Q: The target is an anti-sigma factor antagonist from Candidatus Glassbacteria.

Target sequence: MTITTHEIDDIAVAEVKGQINFQNTQTLKDLFCELEAKNHKAIVVDLKETEYIDGFGLSVLVNISRNVYKGGGRLSLTSLNRELQRIFSKTKLDRWFDIYETQEEACRSLLKNRSKAAKTA

Starting minibinder: GEEEEEDLFEILYLLMLLAVESIIEVIRELRRRGRRDRRIVRRMLRKLREAMRDFAEVIEWFIEELEERRRRRRRR

Folding the sequences together gives this model.
Amino acid sequence: MTITTHEIDDIAVAEVKGQINFQNTQTLKDLFCELEAKNHKAIVVDLKETEYIDGFGLSVLVNISRNVYKGGGRLSLTSLNRELQRIFSKTKLDRWFDIYETQEEACRSLLKNRSKAAKTA
Amino acid sequence: GEEEEEDLFEILYLLMLLAVESIIEVIRELRRRGRRDRRIVRRMLRKLREAMRDFAEVIEWFIEELEERRRRRRRR
């Protein structure tokens, strides 16, 4: 599993390549500890090159999303392939996560929510 | 209300079914690889223990979510 990160405005984008499974979930946890330490509140996890996720990977993603939410942030997933779509639909985790087709859609949504919140303050 | 809580229970149920399946696959791999190298078995068992803590944390978040949804319902 390889993760590359970059920023679009204040949005941290993590592009995950390979599999998220029993052998490598710690890598994902470590990344999110770093993002939290840098105070990133808007996070996109791009799964375009993610081939597969098992129950260990799903549990870690659920835990990560809850931690981001508790810290006042937002986390979105993007670009699920057919296998991931089946897994998320089968577990109904597509109701737990905000899922978009592309990074652009996810970033647009996160920026709108941030802009809207600032105007109401 | 009760329908939103039922969704949460269904998600927990389906996620836990997948978790059990994943654990079984790890155990099958342990049996296969353990014949060749006992150090791999120790490492995989330690990782499995940590994964069980991850699953337990998911359950804790679901408990918190259920309690939060009940508080919102009572305030309405």

A: All structures and binding outcomes here are inferred by computation, and none is measured.

Q: What happens in round one, with E21A and E64P?

A: Predicted binding is much weaker, so the start remains the incumbent. Binder position 21, in the first helix, has no steady contact either way. In the second helix, Pro64 loses Glu64's salt bridge to target Lys70, and the pose shifts. Proline may distort that helix, though the swaps aren't separated.

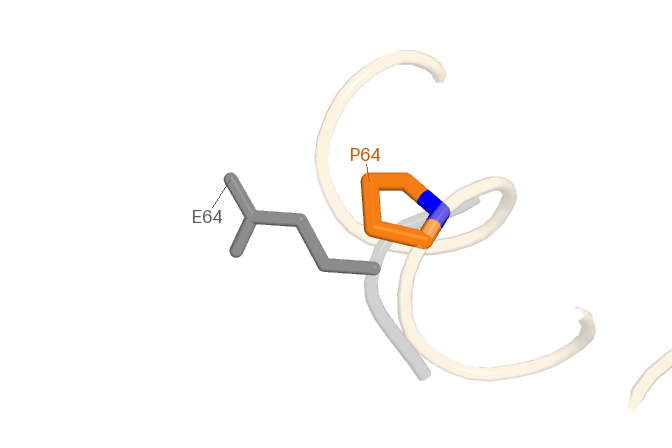
E64P with the old binder overlaid on the new pose and no target residue near enough to draw; close-ups show old side chains gray, new ones orange and target residues blue. The close-ups each come from a single predicted structure, whose polar contacts are dashed; some don't hold up in repeat predictions, and the text doesn't count them.

Q: What about V58A, in the second helix?

A: Predicted affinity is higher, making this the incumbent. Like valine, alanine rests against target Ser59 and Val62 and makes a backbone hydrogen bond to Asn63. Its smaller size and greater helix preference may help the helix settle: binder Phe62 now reaches target Val62, although some first-helix contacts disappear.

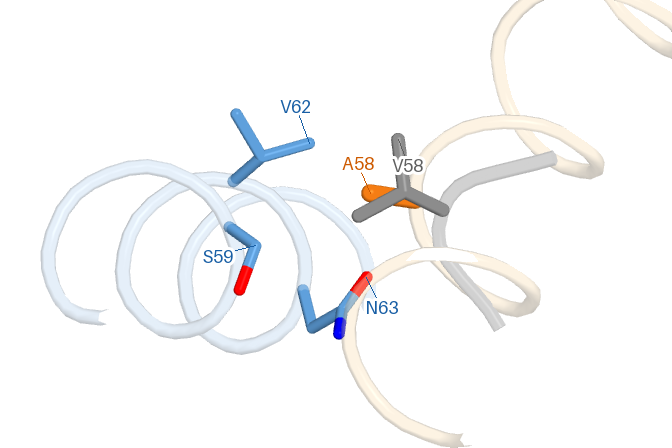
V58A beside target Ser59, Val62 and Asn63.

Q: And A19V with W61F?

A: The pair strengthens predicted binding and is carried forward. Ala19 has no steady contact, whereas Val19 reaches target Gly55 and Phe56. Phe61 keeps tryptophan's contact with target Arg66 but trades Asn63 for Val62 and Trp96. Both add nonpolar packing, so either could be responsible.

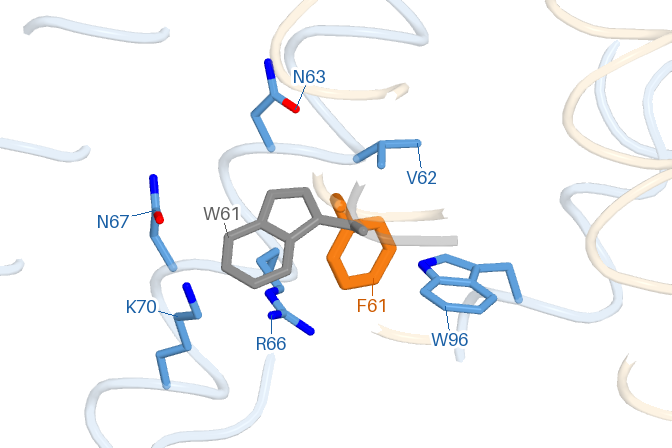
W61F with target Val62, Asn63, Arg66, Asn67, Lys70 and Trp96.

Q: What does V26I do?

A: Predicted affinity holds level, and the incumbent stays. The longer first-helix side chain keeps target Phe22 and adds Phe56, but binder Lys47 loses its hydrogen bond to the backbone of target Gln23. These may offset each other.

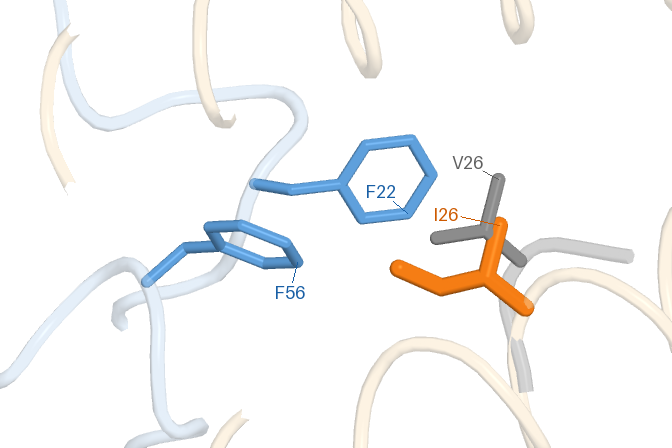
V26I beside target Phe22 and Phe56.

Q: And A51G?

A: Predicted binding is about the same, so it isn't kept. Alanine's methyl group, on the second helix, lies against target Phe56, which glycine only grazes. That contact seems dispensable.

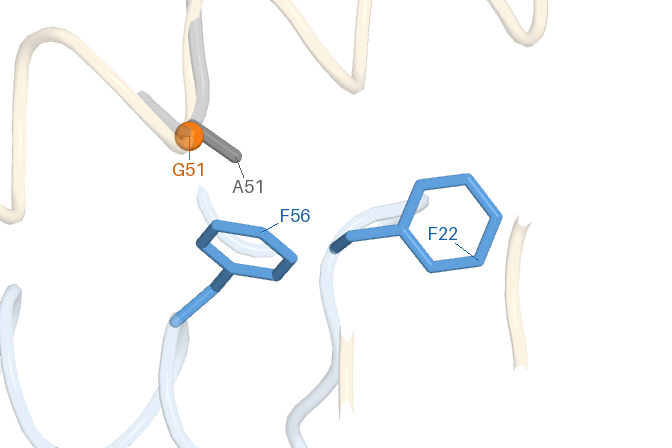
A51G near target Phe22 and Phe56.

Q: How do M44L and E64W fare?

A: They leave predicted affinity essentially unchanged and are set aside. Leu44 sits against the target's Phe22 and Gln23 loop, which methionine only brushes. Trp64 gives up salt bridges to target Arg66 and Lys70 and finds no steady partner. A gain could be masking a loss.

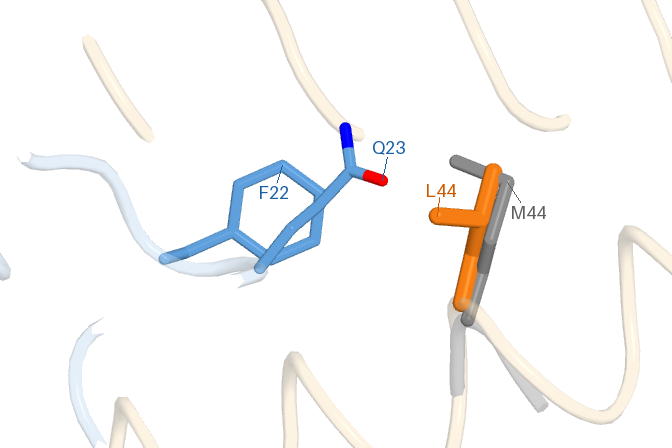
M44L beside target Phe22 and Gln23.

Q: What about I23V with V26S?

A: The incumbent stays, as predicted binding hardly moves. Binder position 23 still meets target Phe56, and position 26 still meets Phe22. Smaller side chains, even a polar serine, apparently suffice here.

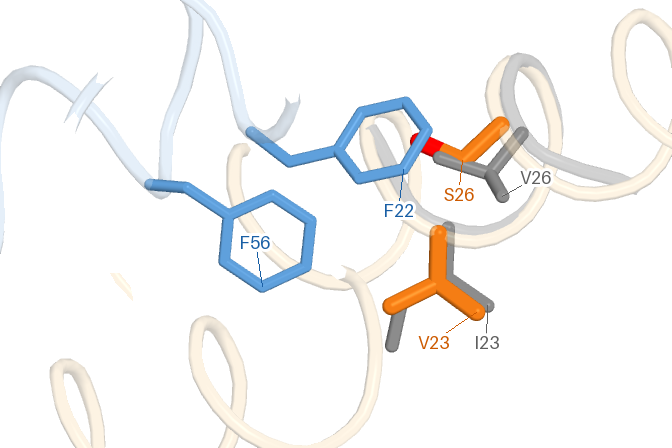
V26S and I23V with target Phe22 and Phe56.

Q: And L18F with E57S?

A: Predicted affinity rises, giving a new incumbent. Leu18 touches only target Gly55, while Phe18 also spreads across Asp54, Leu58, Ile87, Lys90 and Thr91. Ser57 hydrogen-bonds to target Asn63, which glutamate merely leans on. The broad ring plausibly fills a hollow and the short hydroxyl suits the amide, but neither swap is tested alone.

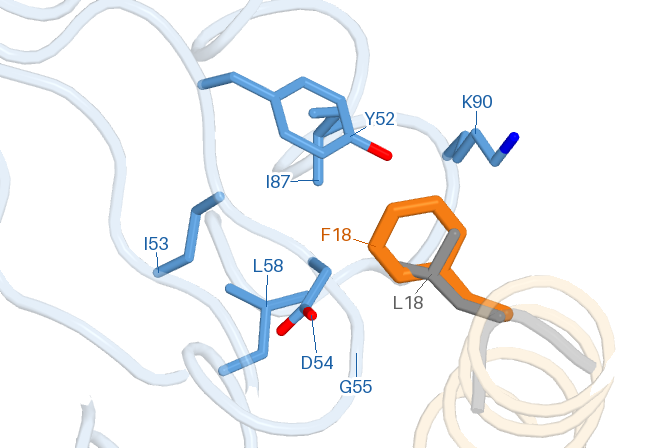
L18F among target Tyr52, Ile53, Asp54, Gly55, Leu58, Ile87 and Lys90.

Q: What comes of L15I and E21W?

A: Predicted binding is weaker, and both are dropped. In the first helix, Ile15 contacts target Leu93 in place of Leu58. The incumbent's Glu21 now has a salt bridge to target Lys90, which tryptophan cannot form. Binder Phe18 also loses Lys90, and Ser57 its hydrogen bond. Either altered branching or lost charge could be the cause.

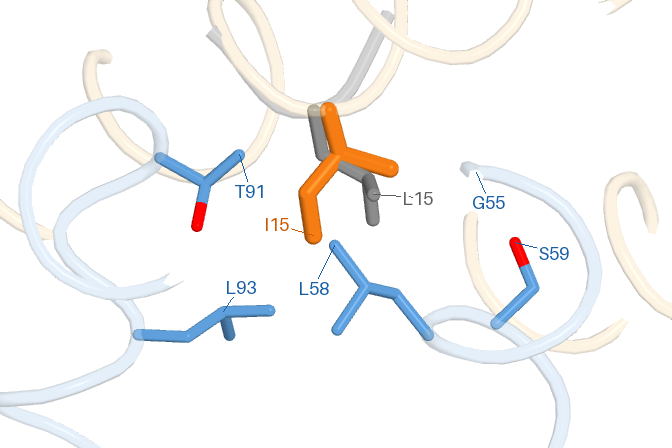
L15I with target Gly55, Leu58, Ser59, Thr91 and Leu93.

Q: And E65M with R69I, late in the second helix?

A: There is no real change in predicted affinity, so neither is kept. Methionine lies against target Trp96 as glutamate does, suggesting that this contact needs no charge. Binder position 69 has no steady partner either way.

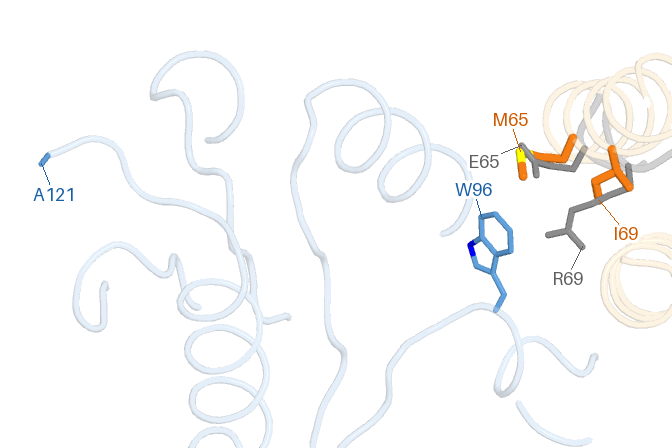
E65M and R69I with target Trp96 and Ala121.

Q: What does E50Q do?

A: Predicted binding stays level, as does the choice of incumbent. Glutamate skims target Gln26 and glutamine skims Lys29, so this second-helix position seems too peripheral for its charge to matter.

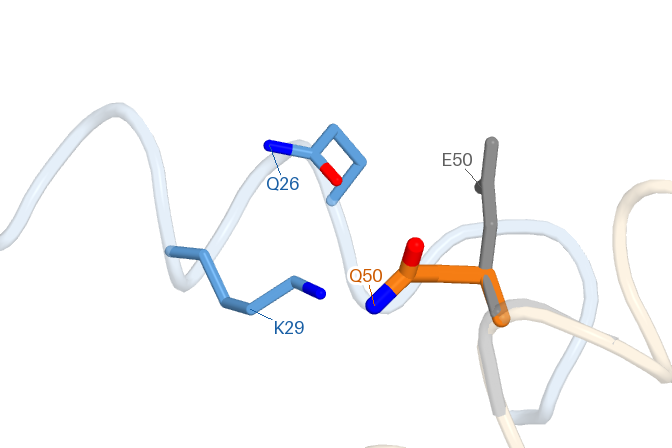
E50Q near target Gln26 and Lys29.

Q: How about E64D and E65Q?

A: Predicted affinity is comparable, and the incumbent stands. The shorter Asp64 loses the salt bridge to target Arg66, and Gln65 leaves target Trp96. Binder Ser57 gains a hydrogen bond to Arg66, which may compensate.

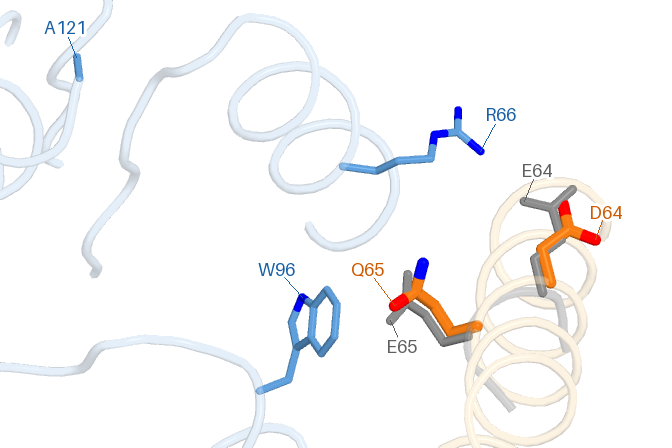
E65Q and E64D with target Arg66, Trp96 and Ala121.

Q: And M16E with K47D?

A: They make little difference to predicted binding and aren't adopted. Binder position 16 has no steady contact before or after. Asp47 still meets target Phe22 and Gln23 but lacks lysine's hydrogen bond to the Gln23 backbone, which therefore looks optional.

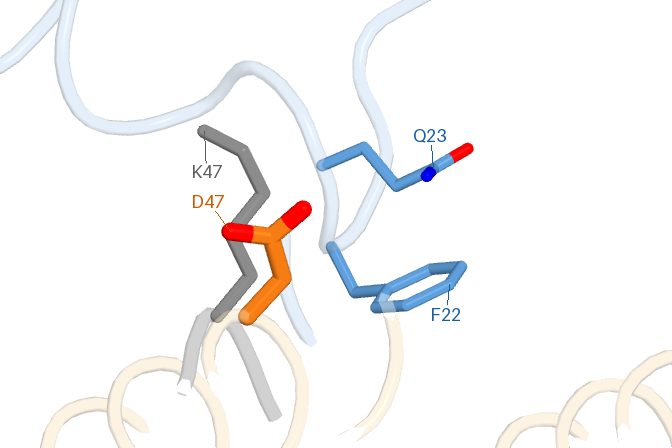
K47D beside target Phe22 and Gln23.

Q: What about E4D and R69A?

A: Predicted affinity is about equal, leaving the incumbent in place. These positions lie near the binder's ends, and neither holds a steady target contact with either side chain.

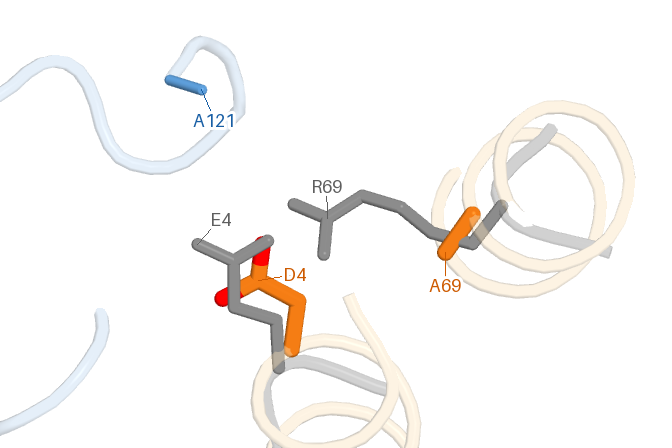
R69A and E4D with target Ala121.

Q: And F62Y with E65R?

A: Predicted affinity falls, so the pair is discarded. Binder Phe62 nestles against target Val62, Leu93 and Trp96, while tyrosine has no steady contact. Arg65 also loses Trp96. A hydroxyl may suit that greasy patch poorly, or arginine may be repelled by target Arg66. Since Gln65 loses Trp96 without evident cost, suspicion leans toward tyrosine, without proof.

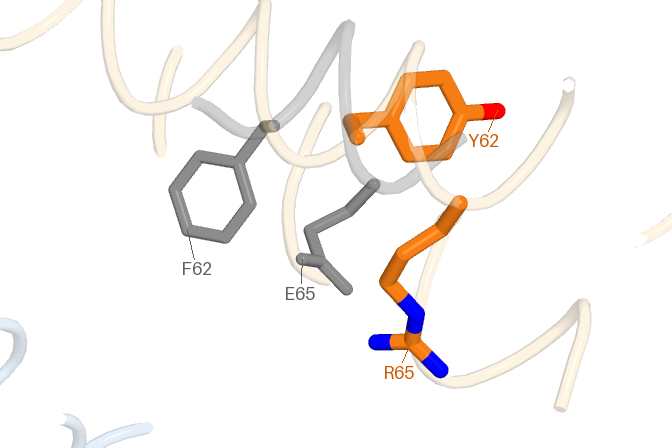
F62Y and E65R with the old binder overlaid on the new pose and no target residue near enough to draw.

Q: What do E10A and L14E do?

A: Predicted binding is much the same, and they aren't retained. In the first helix, Ala10 gives up the salt bridge to target Lys92. Glu14 keeps leucine's contacts with target Lys90 and Thr91 but loses Lys92. The contacts don't explain why these losses cost so little.

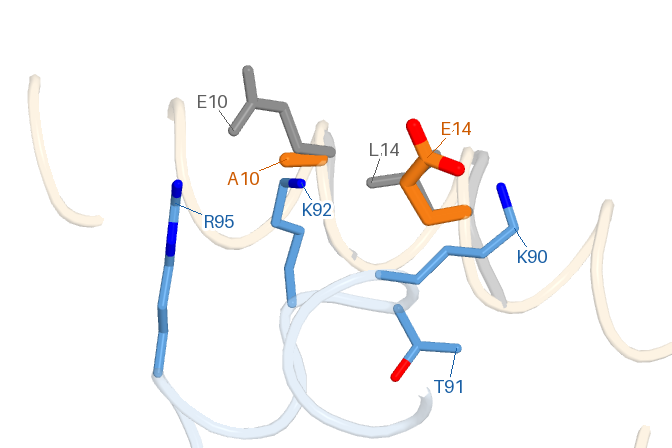
L14E and E10A with target Lys90, Thr91, Lys92 and Arg95.

Q: And A58G?

A: Predicted affinity is far lower, so alanine stays. Glycine loses the packing on target Ser59 and Val62 and the backbone hydrogen bond to Asn63, which binder Asp54 and Ser57 also stop bonding to. Valine may be too bulky here, while glycine probably leaves a gap and loosens the helix.

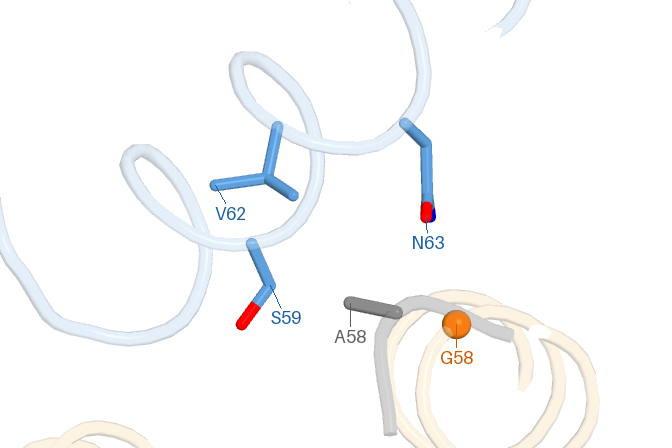
A58G beside target Ser59, Val62 and Asn63.

Q: Which design is best overall?

A: The one carrying V58A, A19V, W61F, L18F and E57S. Its predicted binding is much stronger than the start's, and its modelled interface is confident.

Its sequence: GEEEEEDLFEILYLLMLFVVESIIEVIRELRRRGRRDRRIVRRMLRKLREAMRDFASAIEFFIEELEERRRRRRRR

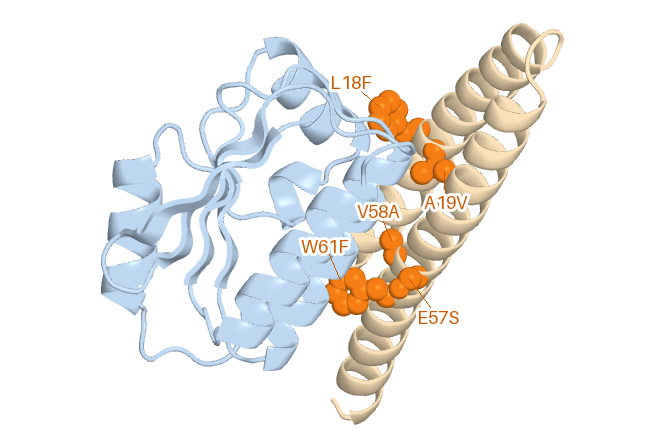
The final complex, with the target pale blue, the binder pale orange and side chains that differ from the start as orange spheres.

Q: What does this target want from a binder?

A: The predictions favor nonpolar side chains fitted to two neighboring patches. The binder's first helix offers Phe18 to the surface around target Leu58 and Ile87, and Val19 to Gly55 and Phe56. Its second helix offers Phe61 and Phe62 to target Val62 and Trp96, with a small polar Ser57 for Asn63. These preferences come from paired swaps. The clearest is for alanine at binder position 58, over both valine and glycine.

Binder Leu15 and Glu21, which meet target Leu58 and Lys90, are worth keeping, while positions such as 23, 26, 47, 50, 51 and 69 look tolerant. Besides glycine at 58, the predictions argue against proline at 64 and tyrosine at 62, though each of those two shares its result with another swap.